Engineer: A phenylalanine sits amid the helices of this site on our target, the ribonuclease VapC from unclassified Euryarchaeota, and a 76-residue minibinder lies across it.

The target sequence is: MRLLDTTVLVDFLRRKENARRFVQGLEEQGARGATTEVNAFELLAGAYSRGRPVAARLAAVEKLLGRVDVLPLNRPGAARAAETFSRLRGEGKDIGILDALIAGIALASGYDTIVTRDESFRGVAGLRTQSY

The starting binder is: DDEEERRERRRVLREALRQLRKRFRKFQADIYERAAAGRRGDADGLSPEDAEWILSRAQRQFDRMESALLELLREN

A model of the two together, with the target as the first chain:
Amino acid sequence: MRLLDTTVLVDFLRRKENARRFVQGLEEQGARGATTEVNAFELLAGAYSRGRPVAARLAAVEKLLGRVDVLPLNRPGAARAAETFSRLRGEGKDIGILDALIAGIALASGYDTIVTRDESFRGVAGLRTQSY
Amino acid sequence: DDEEERRERRRVLREALRQLRKRFRKFQADIYERAAAGRRGDADGLSPEDAEWILSRAQRQFDRMESALLELLREN
């Protein structure tokens, strides 16, 4: 099972061909995409980050979030996030704390692959990084 | 060590809460600034109605995430 990180969701909203082909491929395989509430927050926070935020952009975010499963932050996810964060820092590797939450939720929910352009997920034990 | 794991989990959760609050405060400030620009007639400003709509939607998502983090902190 594959979890959609913020990068692919943003690229999808911007109509990037690679992201649209990837999501279409999932749907043709009968798969429903998944993301996390952390990713949902990042999408909303990012909507104002460039130029003029438009109501249509925010409506598109909500429409996209209705097409995917949005996994909650819960105790198993938080536990996995803390383990992931501590292990990587002990190895001298940086992972942002919100990315650690995303990885923890994915692992605790049985996802073995994260779809992203972000290199920070490489090195997370049990989680493959897939580009698109 | 369960006690050490719980302590580390709390530390990670507190840091996540700090980052979430910081990002949301920055978002609010940017929207308020654009609403002020709209009152001045600036081209990249927002109407008061659009600003309220955007803030309301984002507030609901922020509240959901903040509540989740706070509840997890109380449980650990």

What holds them together?

Analyst: The binder's Leu20, Arg23 and Gln61 gather around that residue, the target's Phe41. The binder's Arg23, Arg57 and Arg64 form salt bridges with the target's Glu42, Glu62 and Glu37, respectively. Every structure and outcome here is computed, and none is measured.

Engineer: Each replacement goes into the baseline, the best binder so far. Would the Glu8Val mutant be preferred for engaging the target?

Analyst: No, neither is predicted to bind better, so the baseline stays. Glu8, in the binder's first helix, hydrogen-bonds to the target's Ser86. Valine cannot make that bond and only grazes Ala82 and Ser86, which suggests the bond contributes little.

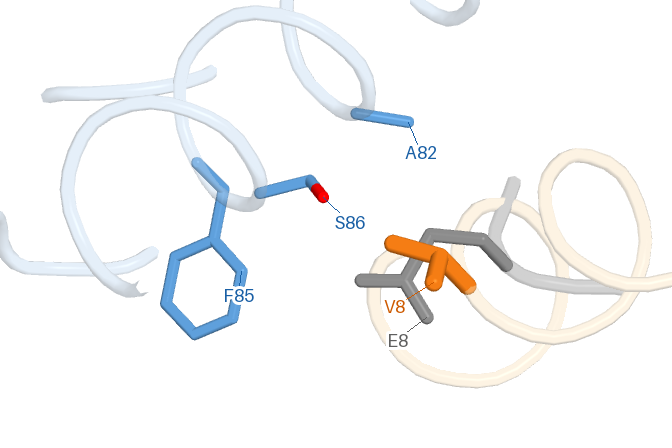
Glu8Val near the target's Ala82, Phe85 and Ser86, with the old side chain gray, the new one orange and target residues blue. These views use one predicted model apiece and draw its polar contacts as dashes; the text goes by what most predictions agree on, which may be fewer bonds.

Engineer: Is Glu8Gln a predicted improvement or a regression?

Analyst: Neither; it performs on par and is left out. Glutamine has glutamate's length without its charge, and only brushes the target's Ser86. Again, loosening that contact seems to cost little.

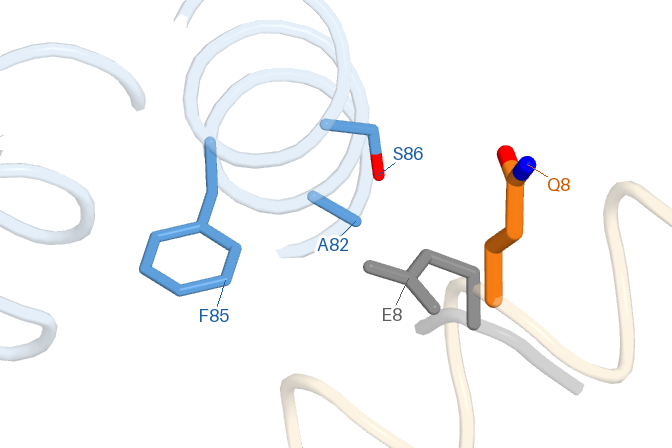
Glu8Gln beside the target's Ala82, Phe85 and Ser86.

Engineer: Does Arg57Gln, in the second helix, do anything to binding?

Analyst: Yes, it weakens predicted binding, so arginine stays. Arg57 lies against the target's Glu62 and forms a salt bridge with it. The shorter, neutral glutamine loses that pairing and just skims the target's Leu44, which probably explains the drop.

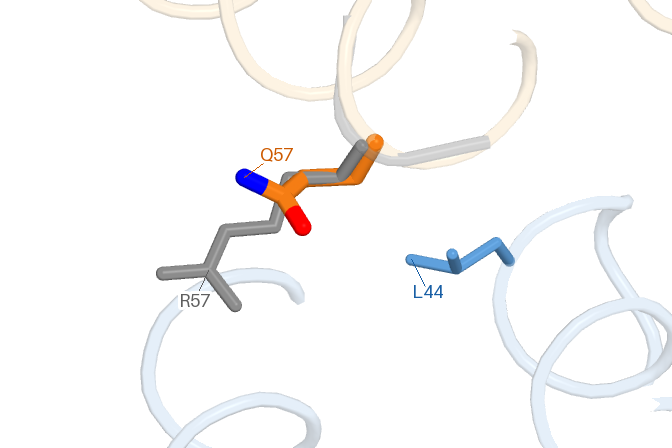
Arg57Gln near the target's Leu44, with the old binder laid onto the new pose.

Engineer: Does Ile54Glu give the target a stronger partner?

Analyst: Yes, a stronger one in the prediction, and it becomes the baseline. Ile54, in the second helix, rests on the target's Leu58. Glutamate keeps that contact while also reaching the target's Tyr48 and hydrogen-bonding to it. A carbon stem with a polar tip plausibly suits both neighbours, although contacts along the first helix shift too.

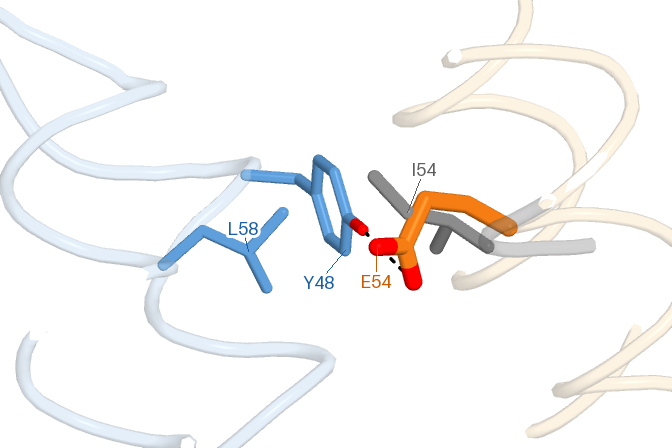
Ile54Glu with the target's Tyr48 and Leu58, the old binder laid onto the new pose.

Engineer: Would the Ala16Phe mutant be preferred over this baseline?

Analyst: No, the baseline is predicted to bind far better. Ala16, in the first helix, tucks against the target's Ile97 and Leu101. With phenylalanine, no reliable placement of the binder emerges. The likely reason is that a ring needs more room than this spot offers.

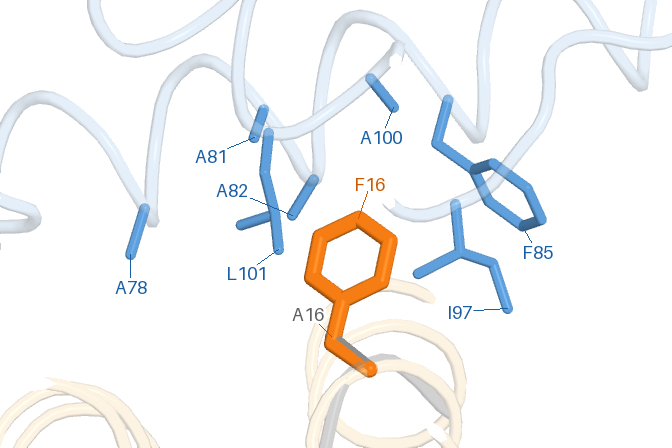
Ala16Phe among target residues including Phe85, Ile97 and Leu101.

Engineer: For binding, is Trp53Leu an improvement or a regression?

Analyst: A predicted improvement, and it is carried forward. In this baseline, the second helix's Trp53 has no consistent hold on the target. Leucine settles against the target's Val54, Ala55 and Leu58, so a compact aliphatic side chain appears to fit this nonpolar patch better than a broad ring.

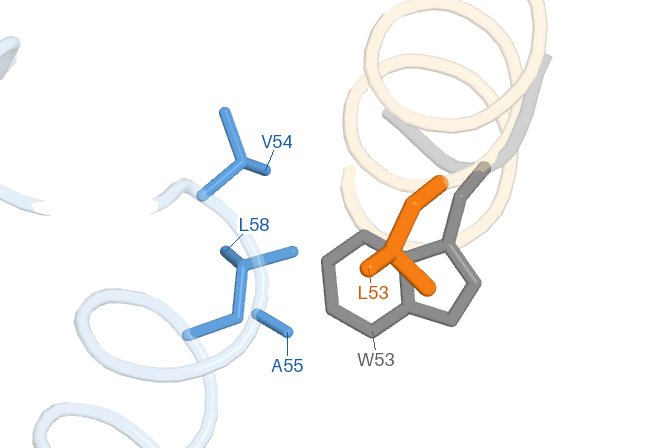
Trp53Leu against the target's Val54, Ala55 and Leu58, with the old binder laid onto the new pose.

Engineer: Does Arg57Lys affect binding at all?

Analyst: Yes, it greatly weakens modelled binding and is rejected. Lysine keeps the salt bridge to the target's Glu62 but loses arginine's close packing against Leu58 and Glu62. Taken with the glutamine mutant, this suggests the position needs arginine's reach and flat guanidinium group as well as its charge.

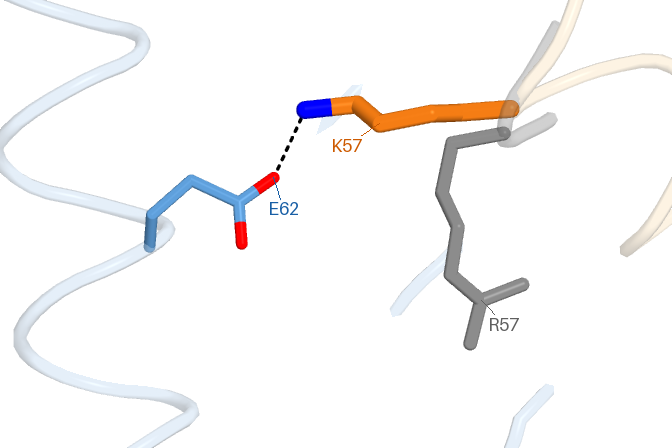
Arg57Lys facing the target's Glu62, with the old binder laid onto the new pose.

Engineer: Does Ile31Leu make a stronger partner than the baseline?

Analyst: No, a much weaker one is predicted, so isoleucine remains. Ile31, in the first helix, only grazes the target's Tyr48, whereas leucine leans fully on it. Meanwhile the binder's Leu53 and Glu54 lose touch with the target's Val54. The new branching may disturb their seating, but the contacts don't clearly explain so large a loss.

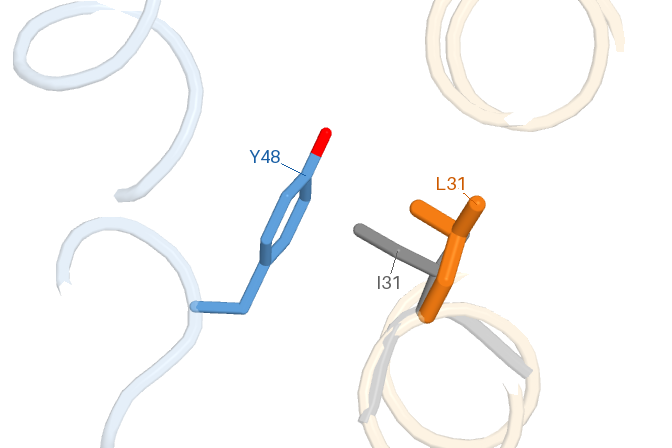
Ile31Leu beside the target's Tyr48, with the old binder laid onto the new pose.

Engineer: Would the Leu53Glu mutant be preferred?

Analyst: No, the baseline is expected to bind far better. Leu53 covers the target's Val54, Ala55 and Leu58, while glutamate retains only Val54. A charged group is presumably a poor match for this greasy patch. Of the side chains seen here, leucine alone offers both modest size and nonpolar character.

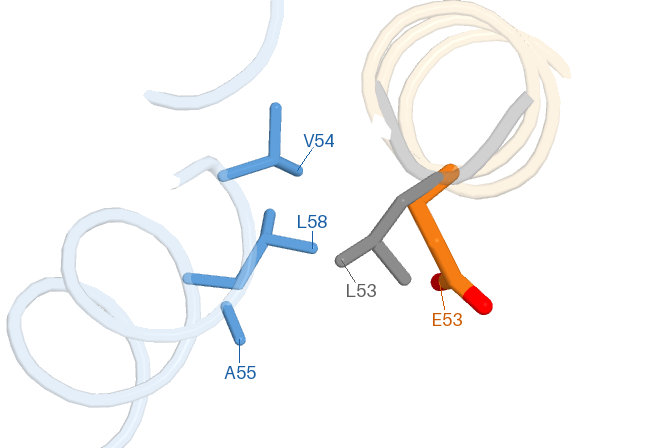
Leu53Glu near the target's Val54, Ala55 and Leu58.

Engineer: Is Phe27Ile an improvement or a regression?

Analyst: A large predicted regression, and it is discarded. Phe27, in the first helix, lies against the target's Ala45 and Tyr48, and isoleucine touches the same residues. The contacts therefore leave the result unexplained, though a flat aromatic ring may fill the space more completely.

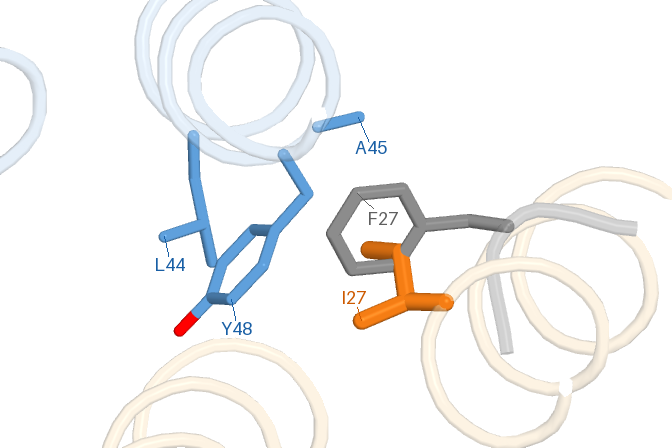
Phe27Ile with the target's Leu44, Ala45 and Tyr48.

Engineer: Does Leu72Met change binding?

Analyst: Yes, it sharply weakens predicted binding, so leucine stays. Near the end of the second helix, Leu72 nestles against the target's Leu73, Asn74 and Arg75. Methionine keeps Arg75 but trades the others for Ala79. Branched leucine seems to hold the target's loop in a way that a flexible, unbranched chain does not.

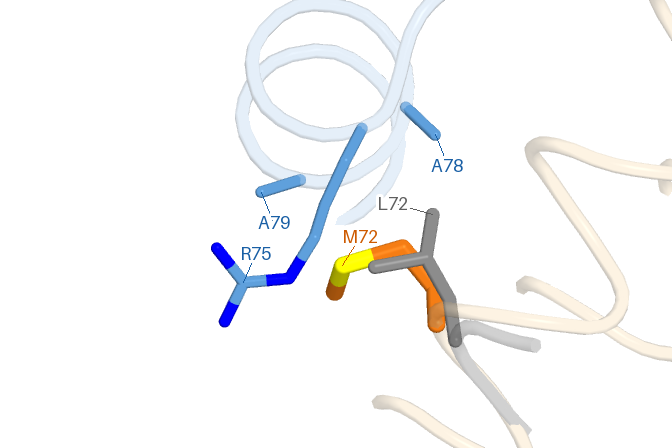
Leu72Met near the target's Arg75, Ala78 and Ala79, with the old binder laid onto the new pose.

Engineer: Does the target get a stronger partner with Gln19Arg?

Analyst: No, a far weaker one by prediction, and we keep glutamine. Gln19, in the first helix, rests on the target's Ile97. With arginine, the position of the whole binder becomes uncertain. A longer, charged side chain may sit badly beside that nonpolar residue, but there are no dependable contacts to confirm it.

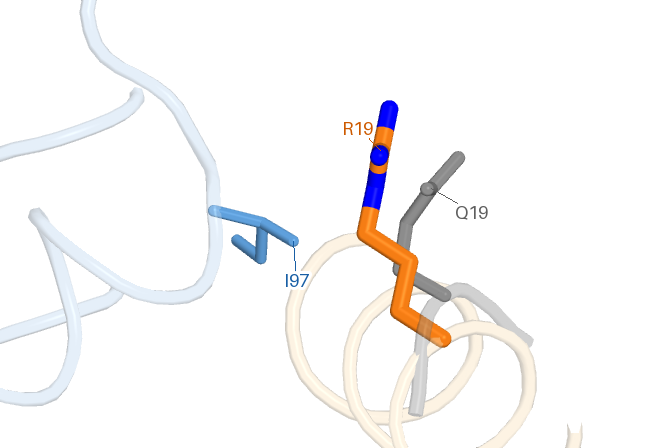
Gln19Arg beside the target's Ile97.

Engineer: Would the Arg9Tyr mutant be preferred over the baseline?

Analyst: Yes, it is predicted to bind better and becomes the new baseline. Arg9, in the first helix, touches the target's Ala79 and Ala82 but puts its positive charge near the target's Arg75. Tyrosine hydrogen-bonds to Arg75 and lies over Ala78 and Ala79. Exchanging a repulsion for a hydrogen bond is the likely benefit.

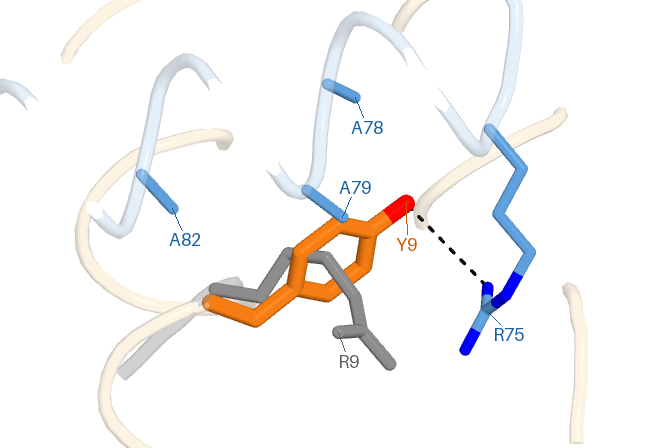
Arg9Tyr with the target's Arg75, Ala78, Ala79 and Ala82.

Engineer: Is Ala43Asp an improvement or a regression?

Analyst: Neither; its computed binding is on par, and alanine stays. Ala43, in the loop between the binder's helices, makes a backbone hydrogen bond to the target's Arg52. Aspartate makes no lasting contact, even with that positive charge available, so this loop contact appears dispensable.

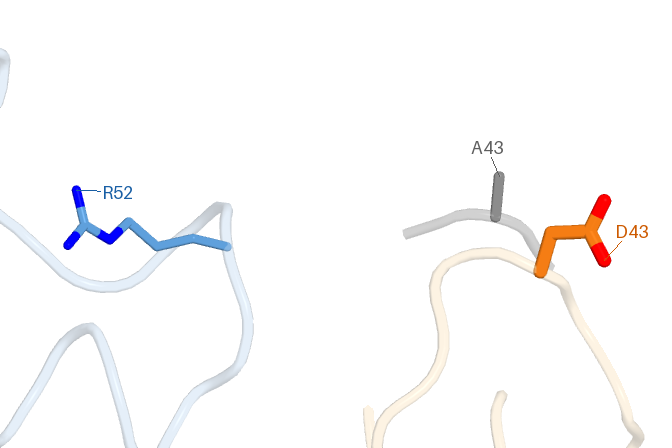
Ala43Asp near the target's Arg52.

Engineer: Does Ala16Val do anything to binding?

Analyst: Yes, it severely weakens predicted binding and is dropped. In this baseline, Ala16 lightly touches the target's Ile97, Leu98 and Leu101. Valine, like phenylalanine, leaves the binder without a trustworthy pose. Even a little extra bulk seems too much, and valine is also less comfortable in a helix than alanine.

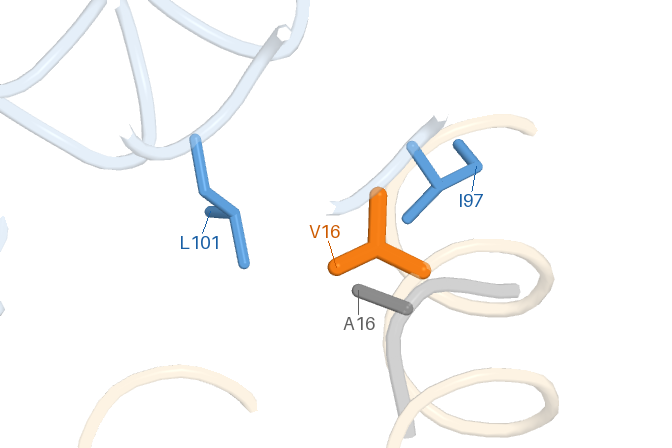
Ala16Val beside the target's Ile97 and Leu101.

Engineer: On the present baseline, does Glu8Gln give a stronger partner?

Analyst: No, an equivalent one is predicted, so glutamate remains. This time glutamine preserves both the hydrogen bond and the packing with the target's Ser86. An amide can pair with a hydroxyl much as a carboxylate does, and the charge seems unnecessary.

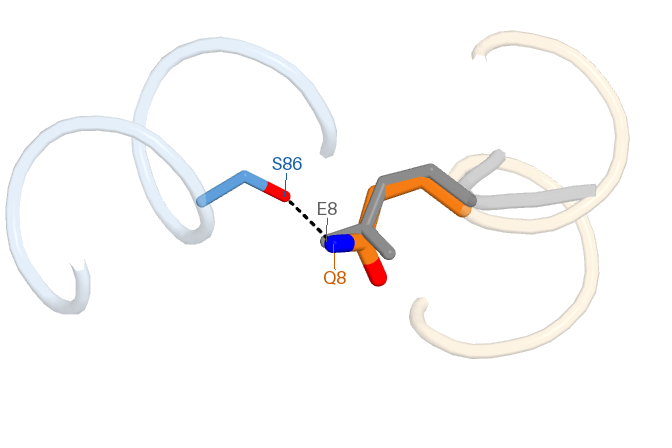
Glu8Gln next to the target's Ser86.

Engineer: Would the Glu71Arg mutant be preferred?

Analyst: No, neither is expected to bind better, and the baseline stands. Neither side chain engages the target steadily from this spot late in the second helix, which probably explains why reversing the charge is tolerated. The binder's Glu75 loses its salt bridge to the target's Arg75 at no evident cost.

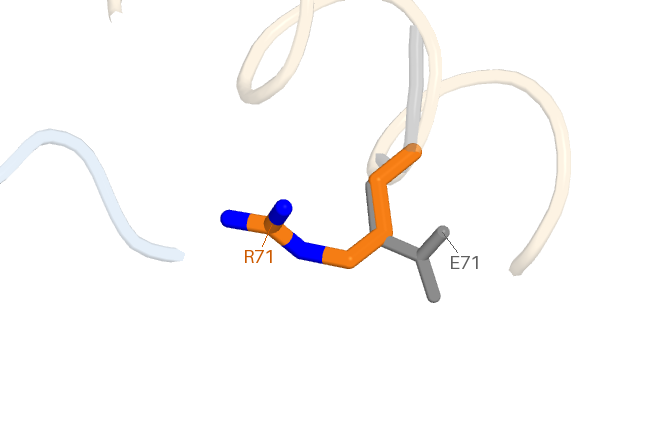
Glu71Arg, with no target residue close enough to be drawn.

Engineer: Is Arg64Lys an improvement or a regression?

Analyst: Neither; predicted binding is on par, and arginine is retained. Arg64, in the second helix, forms a salt bridge with the target's Glu37. Lysine keeps it and also lies against that glutamate. Either positive side chain apparently serves here, unlike at position 57.

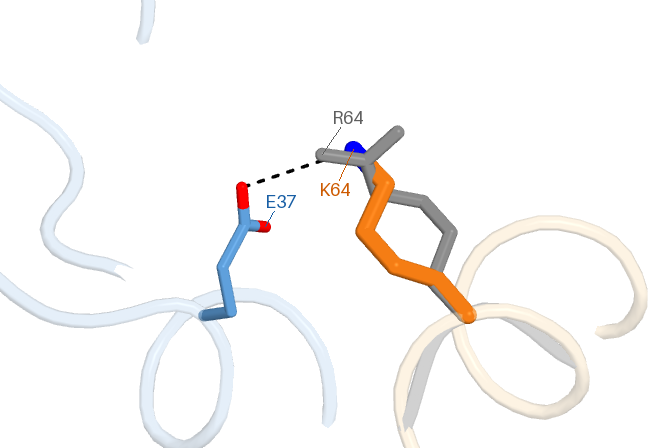
Arg64Lys facing the target's Glu37.

Engineer: Which design comes out best overall?

Analyst: The one carrying Ile54Glu, Trp53Leu and Arg9Tyr. It is predicted to bind far better than the start, and its interface is modelled with confidence. In this model, the binder's Glu54 touches the target's Val54 and forms a salt bridge with the target's Arg57, in place of its earlier bond to Tyr48.

Its sequence is: DDEEERREYRRVLREALRQLRKRFRKFQADIYERAAAGRRGDADGLSPEDAELELSRAQRQFDRMESALLELLREN

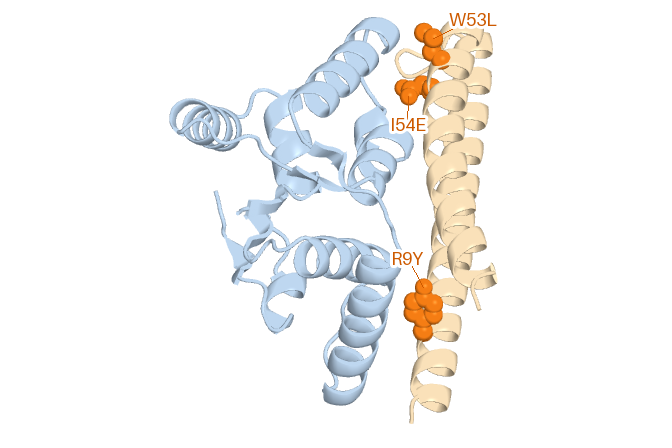
The final complex, with the target pale blue, the binder pale orange and side chains that differ from the start as orange spheres.

Engineer: What does this target want from a binder?

Analyst: The predictions favor a core of binder residues Leu20, Arg23, Phe24, Gln61 and Phe62 around the target's Phe41, though none of those is varied here. Around that core, they favor leucine at binder position 53 for the target's Val54 and Ala55, phenylalanine at 27 over Ala45, and leucine at 72 against the Leu73 loop. For polar partners, they favor arginine at binder position 57 for the target's Glu62, glutamate at 54, and tyrosine at 9 for Arg75. Arginine or lysine serves at 64, while positions 8, 43 and 71 tolerate the replacements tried.

They argue against enlarging the binder's Ala16, putting arginine at 19, placing glutamate or tryptophan at 53, or aiming a positive charge at the target's Arg75. They also discourage seemingly mild replacements at binder positions 27, 31, 57 and 72, where exact shape appears to matter.